# Designing a minibinder for a Bacillota PLD phosphodiesterase domain

The target is a PLD phosphodiesterase domain-containing protein from Bacillota, and the sequence used may be just one domain of it. Its binding site spans several strands, nearby loops and a helix, mixing hydrophobic side chains with acidic ones.

Target sequence: MKEKGESIAEESVNSIFDKDNFFSVYSNDVMNAAREILIVSPFITRKRTLQMMKYLTVALENKVRVIVVTRPGEDFKEKDRSRIQETVDIMKNAGISIIFKSQIHQKYAVIDQRLVRYGSINLLSFGNAEESIMRLDSLNIASELTCSIENM

Starting binder, 64 residues: MSRAERKRARLREFYRLADNVIDANNRLLRALRSPRASRRTKRRRLRQLQADVAELQVLIATPA

Predicted structure:
Amino acid sequence: MKEKGESIAEESVNSIFDKDNFFSVYSNDVMNAAREILIVSPFITRKRTLQMMKYLTVALENKVRVIVVTRPGEDFKEKDRSRIQETVDIMKNAGISIIFKSQIHQKYAVIDQRLVRYGSINLLSFGNAEESIMRLDSLNIASELTCSIENM
Amino acid sequence: MSRAERKRARLREFYRLADNVIDANNRLLRALRSPRASRRTKRRRLRQLQADVAELQVLIATPA
């Protein structure tokens, strides 16, 4: 009986956000990170990336390891590759580790191997209307998502 | 079924259930923002979202 209560408290869906209200909580979670931030965003845009860099640089200054997984430039048309590379270079120059993975579809972040953001909102690009992202507090799901990247 | 296969199956199930929650929330948001959606439609979509969250919560709380 006591074990069920403790398990439920540690492994739960916290909240669900839309495109209009997710950013403030997401940016606060990023700034409060203590150990590691993993961001999986199949698409990146300069404007959203620079917006997030304000918060990611705070984490980097606090010695938090920041990893971004995104599609390689080769997955895009030639006309777009230069802009994508410039955006990647901004992140690399700030000290972010970049991992390229072709054909990824999921959009999520894992913060401190516990807080998970999962949904239809690209975290490093602007999304469409009527998009959602959930916040999960789960050591188990965080571990499984992280391992899925490492085993590629 | 190997351990690696079980882990991949659980992660696929997470994606499926999590996407159901996201889709249900988007449907609810569209109803809330529509001038044409009835109160009954909004309540139905809220109940679907709650059911999908409950199912995802069971997965999350169950160790692999």

The binder meets the site with two helices. Helix 1 runs from target E144 across Y118 and M134 to D18 and D20, while helix 2 lies near target V13 and I141. Every structure and binding outcome here is a computational prediction, not a measurement.

Each mutant is built on and compared with the template, the best design so far. Residues belong to the binder unless marked as the target's.

## 1. N25->L and V53->W

With N25->L and V53->W, predicted association with the target deteriorates. L25 still rests on target I16 and S132 but cannot make asparagine's hydrogen bond to the serine. W53 reaches target N14, S15, I16 and M134, where valine made little contact, while I22, N26 and L56 each lose a contact. Either substitution could be responsible.

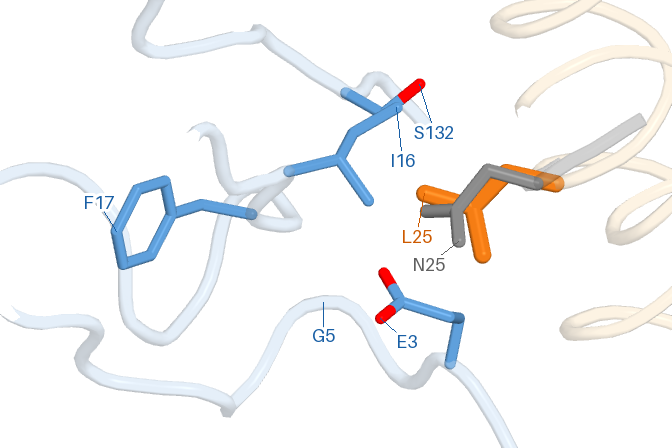
N25->L near target I16, F17 and S132, with the old side chain gray, the new one orange and target residues blue. Here and below, any dashes link polar atoms that lie close in one sampled model; only those that persist from model to model count as bonds in the text.

## 2. A18->M and I22->W

Introducing A18->M and I22->W sharply lowers predicted affinity, and the binder cannot be placed reliably. In the template, A18 sits against target Y118, and I22 against target G119, S132, I133 and M134. Enlarging both neighbours may overfill this space.

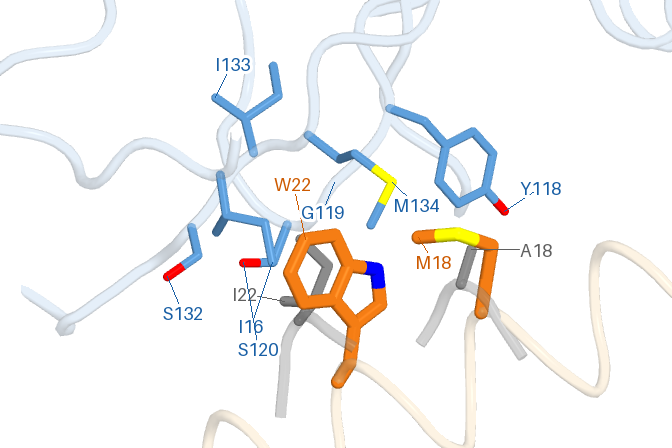
A18->M and I22->W near target Y118, G119, S132 and M134.

## 3. R10->Y and D19->V

Engineered into the template, R10->Y and D19->V tighten predicted binding, and both are carried forward. Y10 trades arginine's salt bridge with target E144 for packing against target I141 and E144, and K7 takes over the bridge. V19 gives up a hydrogen bond to target Y118. At the other end of the chain, I60 gains a backbone hydrogen bond to target N140 and A64 meets target E144. The benefit may come from adding packing while keeping the acid paired.

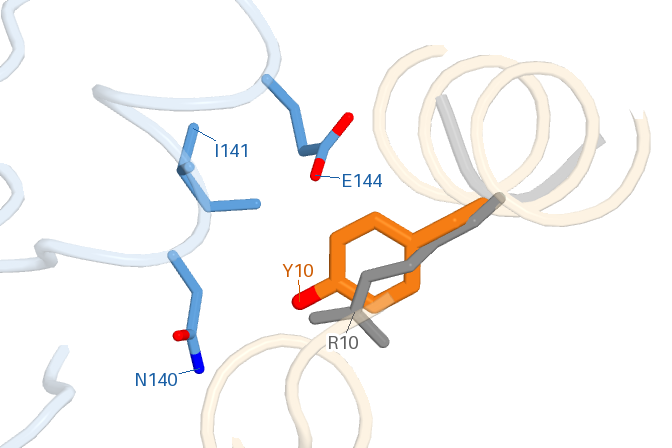
R10->Y beside target N140, I141 and E144.

## 4. Y10->R and N25->Q

Y10->R with N25->Q produces a loss in predicted binding. R10 reclaims target E144 but leaves target I141, and the contacts just gained by K7, I60 and A64 disappear. Q25 stays against target I16 and S132 without the hydrogen bond. The reversal supports tyrosine at position 10, though Q25 may share the cost.

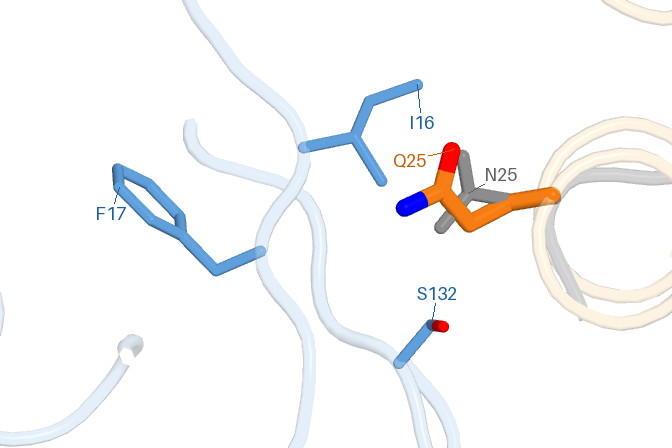
N25->Q beside target I16, F17 and S132.

## 5. K7->R and I22->F

For K7->R with I22->F, predicted affinity improves, making this mutant the new template. R7 keeps the salt bridge to target E144 and extends to target C147. F22 retains isoleucine's contacts and adds target I16 and Y118, plausibly because a flat ring covers more of the strand surface. The gain comes even though N25 loses its hydrogen bond to target S132.

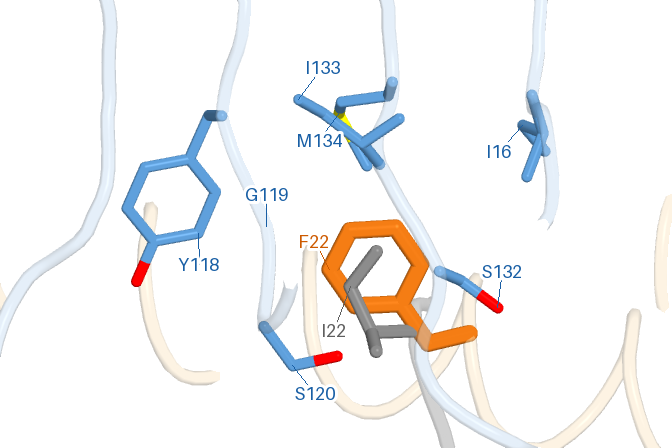
I22->F among target I16, Y118, G119, S132 and M134.

## 6. Y10->W and L11->F

With Y10->W and L11->F, modelled association deteriorates markedly. W10 keeps target I141 but loses E144, and F11 shifts from target L145 toward N140 and I141. R7 and Y15 also lose packing, suggesting that the larger pair unseats helix 1 from the target helix.

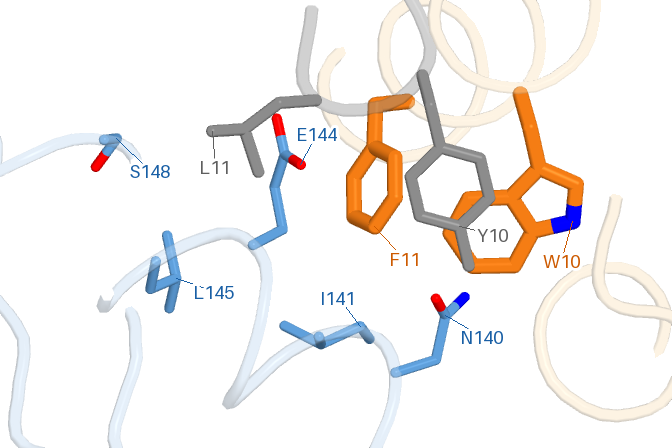
Y10->W and L11->F near target I141, E144 and L145.

## 7. A61->L

Introducing A61->L lowers predicted affinity. Alanine only grazes target E11 and N140, and leucine does no more than brush N140. Nearby, Q57 loses packing with target V13 and I60 with target S12, so the extra bulk may disturb helix 2 without finding a surface to cover.

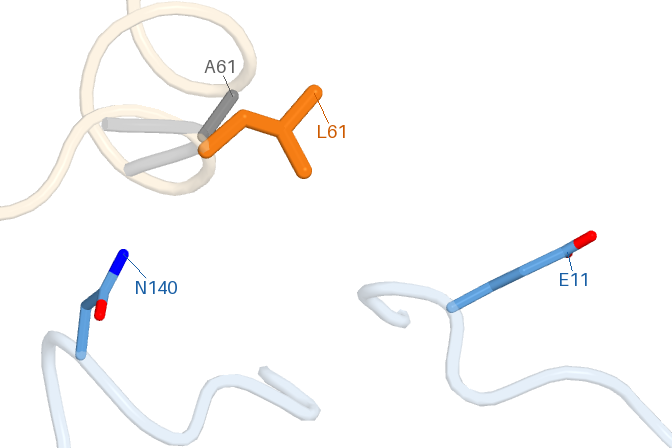
A61->L near target E11 and N140.

## 8. N25->W and A64->Y

Together, N25->W and A64->Y greatly loosen predicted binding. W25 keeps target I16 and hydrogen-bonds to target S132, but Y64 gives up alanine's contact with target E144. R7, L11 and V21 each lose packing too. Restoring a bond to the serine is evidently not enough to offset these changes.

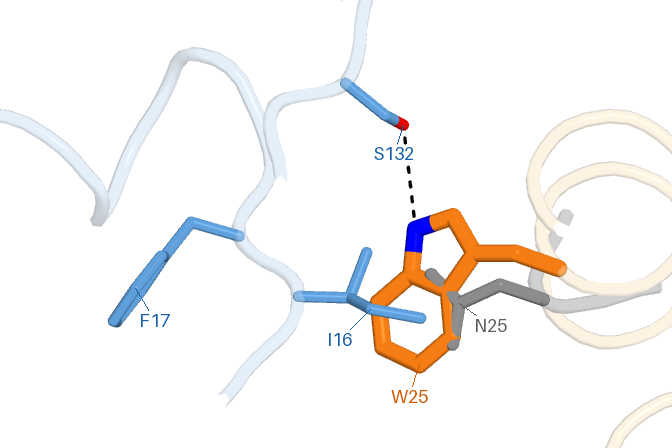
N25->W beside target I16, F17 and S132.

## 9. L49->I

Introduced into the template, L49->I produces essentially no change in predicted binding and is not kept. Both side chains only skim target I16, so a similar hydrophobic residue at this fringe probably matters little.

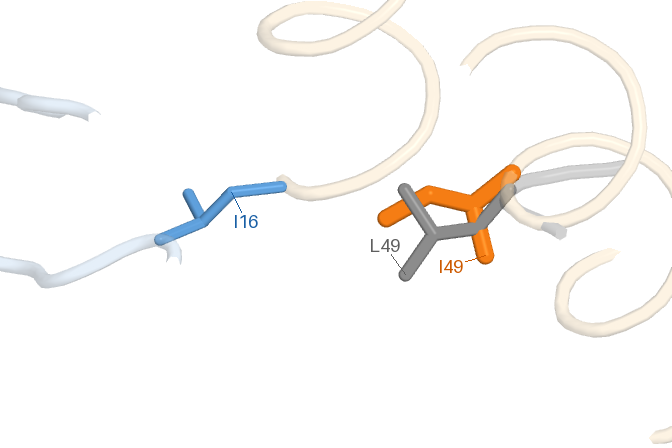
L49->I near target I16.

## 10. Q57->Y and A61->E

Predicted affinity with Q57->Y and A61->E declines from the template. Glutamine packs against target S12 and V13 and hydrogen-bonds to the V13 backbone, whereas Y57 binds target N14 instead. E61 hardly reaches target N140, and L56 and I60 lose contacts with target V13 and E11. A weaker hold on this stretch may explain the decline.

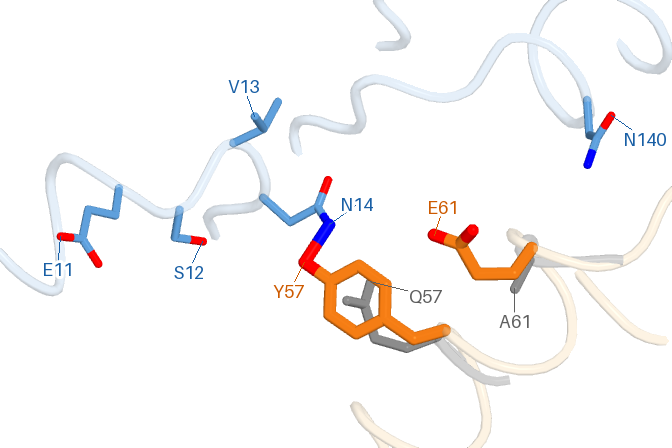
Q57->Y and A61->E near target E11, V13, N14 and N140.

## 11. F14->T and A61->V

With F14->T and A61->V, predicted association deteriorates severely, leaving no dependable binding arrangement. F14 normally covers target Y118, L136 and I141, a hydrophobic patch that small, polar threonine is unlikely to fill. V61 may add to the loss.

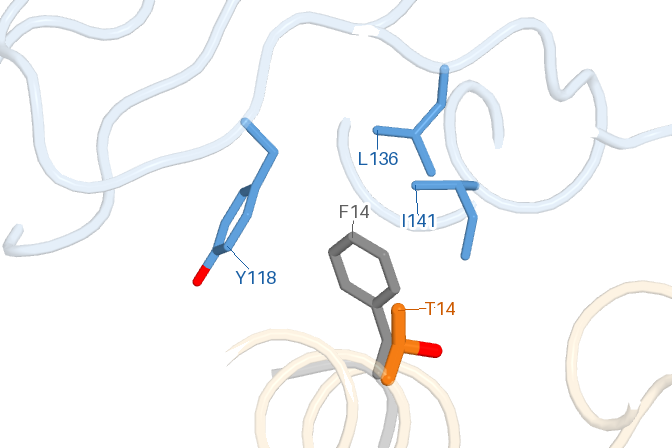
F14->T laid onto the template's pose, near target Y118, L136 and I141.

## 12. Y15->V and N25->F

Introducing Y15->V and N25->F keeps predicted affinity about level, and the template stays. V15 largely withdraws from tyrosine's partners, target Q106, Y118 and L145. F25 spreads beyond target I16 to F17, D18 and S132. Packing gained at one position may balance packing lost at the other.

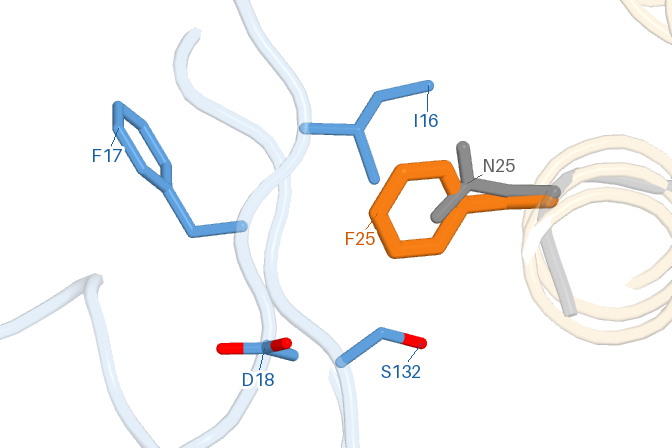
N25->F against target I16, F17, D18 and S132.

## 13. V53->F

On its own, V53->F tightens predicted binding and joins the template. Valine scarcely reaches target V13 and I16, while phenylalanine lies against target N14, S15, M134 and L136. L56 also gains target L136, and N25 and Q57 hydrogen-bond to target S132 and N14. The ring probably fills an underused space, outweighing some lost helix 1 packing. Tryptophan reached a similar area in mutant 1, but N25->L obscures its effect.

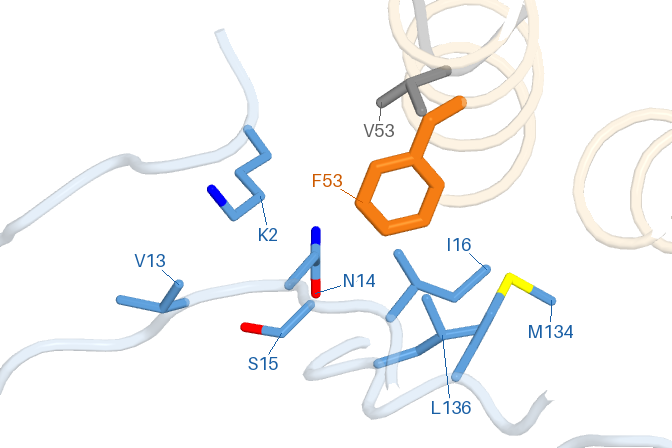
V53->F against target N14, S15, M134 and L136.

## 14. F22->T and I60->M

F22->T with I60->M produces a loss in modelled binding. T22 retains only target S132, abandoning Y118, G119 and M134. M60 preserves isoleucine's packing on target L136, S138 and I141 but drops the backbone hydrogen bond to S138. Uncovering the surface under position 22 looks the likelier cause, though neither substitution is tested alone.

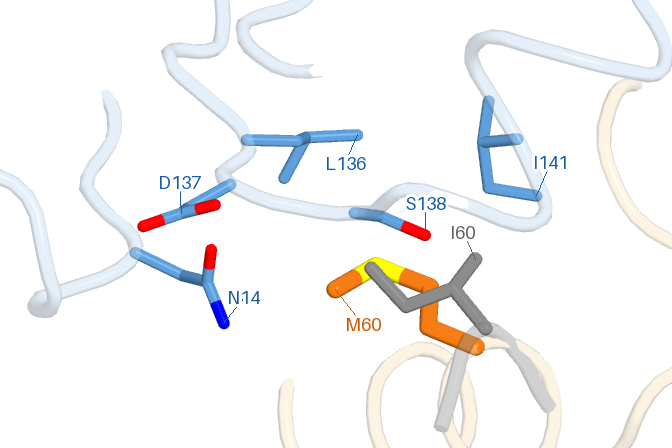
I60->M beside target L136, S138 and I141.

## 15. N26->S and L56->E

With N26->S and L56->E, expected affinity falls far below the template's, and no trustworthy complex emerges. N26 has only marginal contact with target E131 and S132, whereas L56 rests on target M134 and L136. Placing a charge against those hydrophobic side chains is the more plausible problem.

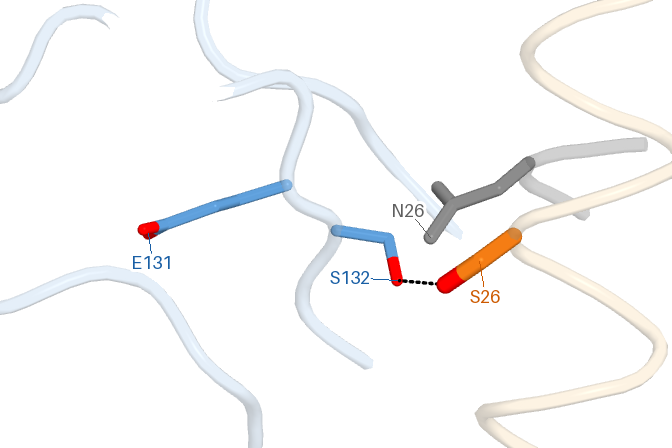
N26->S near target E131 and S132.

## 16. F14->V and F53->Q

With F14->V and F53->Q, predicted association deteriorates drastically and the binder's position becomes uncertain. The two template rings share target L136, with F14 also covering target Y118 and I141, and F53 target M134. Smaller valine and polar glutamine probably strip both helices of hydrophobic support at once.

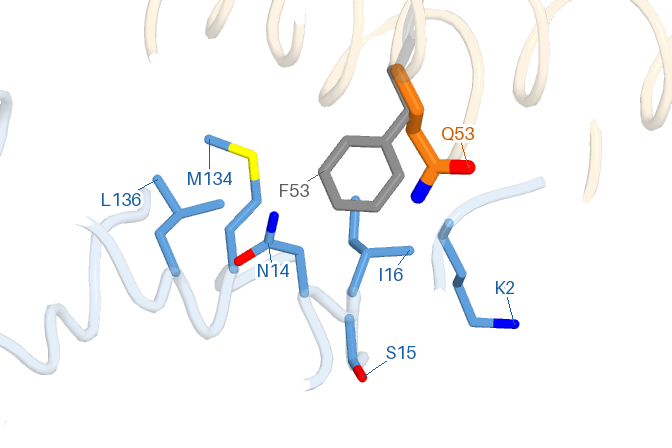
F53->Q laid onto the template's pose, near target N14, S15, M134 and L136.

## 17. F14->L and Y15->W

Introducing F14->L and Y15->W strongly lowers predicted affinity. L14 keeps target Y118 and I141 but misses L136. W15 leaves target Q106 for G119 and S120, while F22 loses target Y118. Leucine may lack the reach needed here, and tryptophan may displace its neighbour.

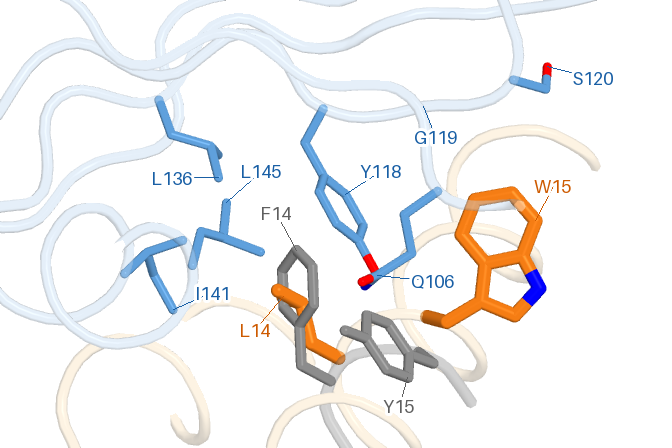
F14->L and Y15->W near target Q106, Y118, S120 and L136.

## 18. I60->T and A61->S

Engineered into the template, I60->T and A61->S loosen predicted binding. T60 keeps the backbone hydrogen bonds to target S138 and N140 but loses packing on target L136 and S138. S61 lacks alanine's backbone bond to target N140. A smaller, more polar pair probably seats the end of helix 2 less well.

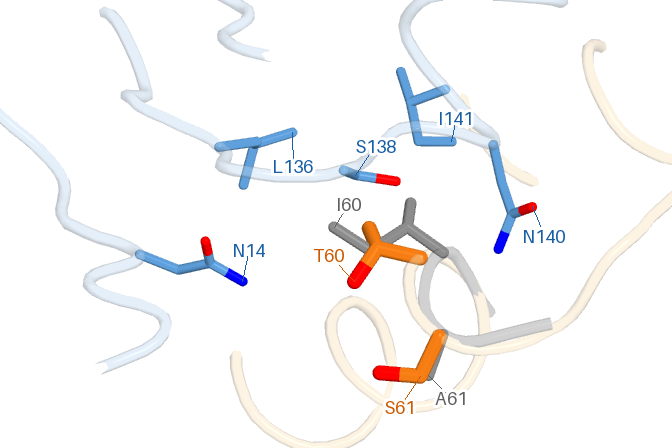
I60->T and A61->S near target L136, S138, N140 and I141.

## 19. R7->Y and P63->F

R7->Y with P63->F produces a large loss in predicted binding. Y7 hydrogen-bonds to target E144 but cannot form a salt bridge, and it loses target C147. F63 exchanges proline's packing on target N140 for a backbone hydrogen bond, while F53 and L56 both leave target L136. Lost charge pairing and lost packing may both contribute.

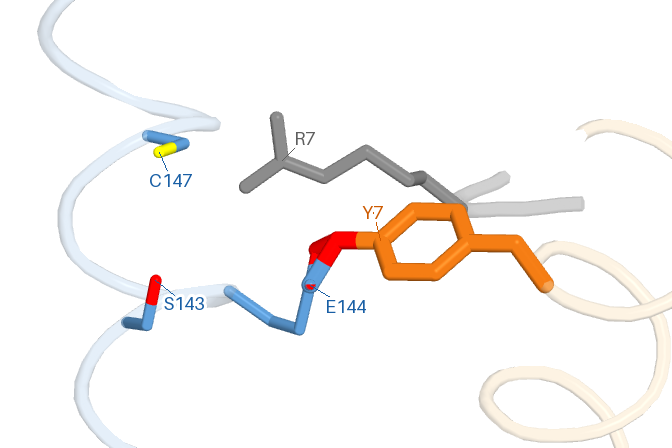
R7->Y near target S143, E144 and C147.

## What the target wants from a binder

The best design is mutant 13, carrying K7->R, R10->Y, D19->V, I22->F and V53->F. It is predicted to bind far better than the start, with a confidently modelled interface.

Final sequence: MSRAERRRAYLREFYRLAVNVFDANNRLLRALRSPRASRRTKRRRLRQLQADFAELQVLIATPA

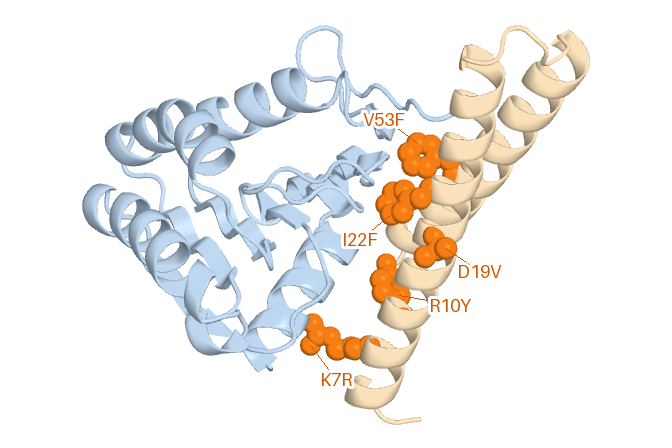
The final complex, with the target pale blue, the binder pale orange and side chains changed from the start as orange spheres.

The predictions favor hydrophobic cover over target Y118, M134, L136 and I141, supplied by phenylalanines at binder positions 14, 22 and 53 together with L56 and I60. Among the gains, only F53 is established by a single substitution.

At the edges, they favor a positive side chain at position 7 for target E144, with Y10 and L11 packed alongside. R33 pairs with target D18 and D20 but is never varied. Alanine suits position 61, where the backbone meets target N140, while position 49 tolerates a conservative swap.

The predictions argue against smaller or polar residues over the hydrophobic patch, a charge at position 56 and added bulk at position 61. Size alone is no guide either: every tryptophan mutant fares worse, although each also carries a second substitution.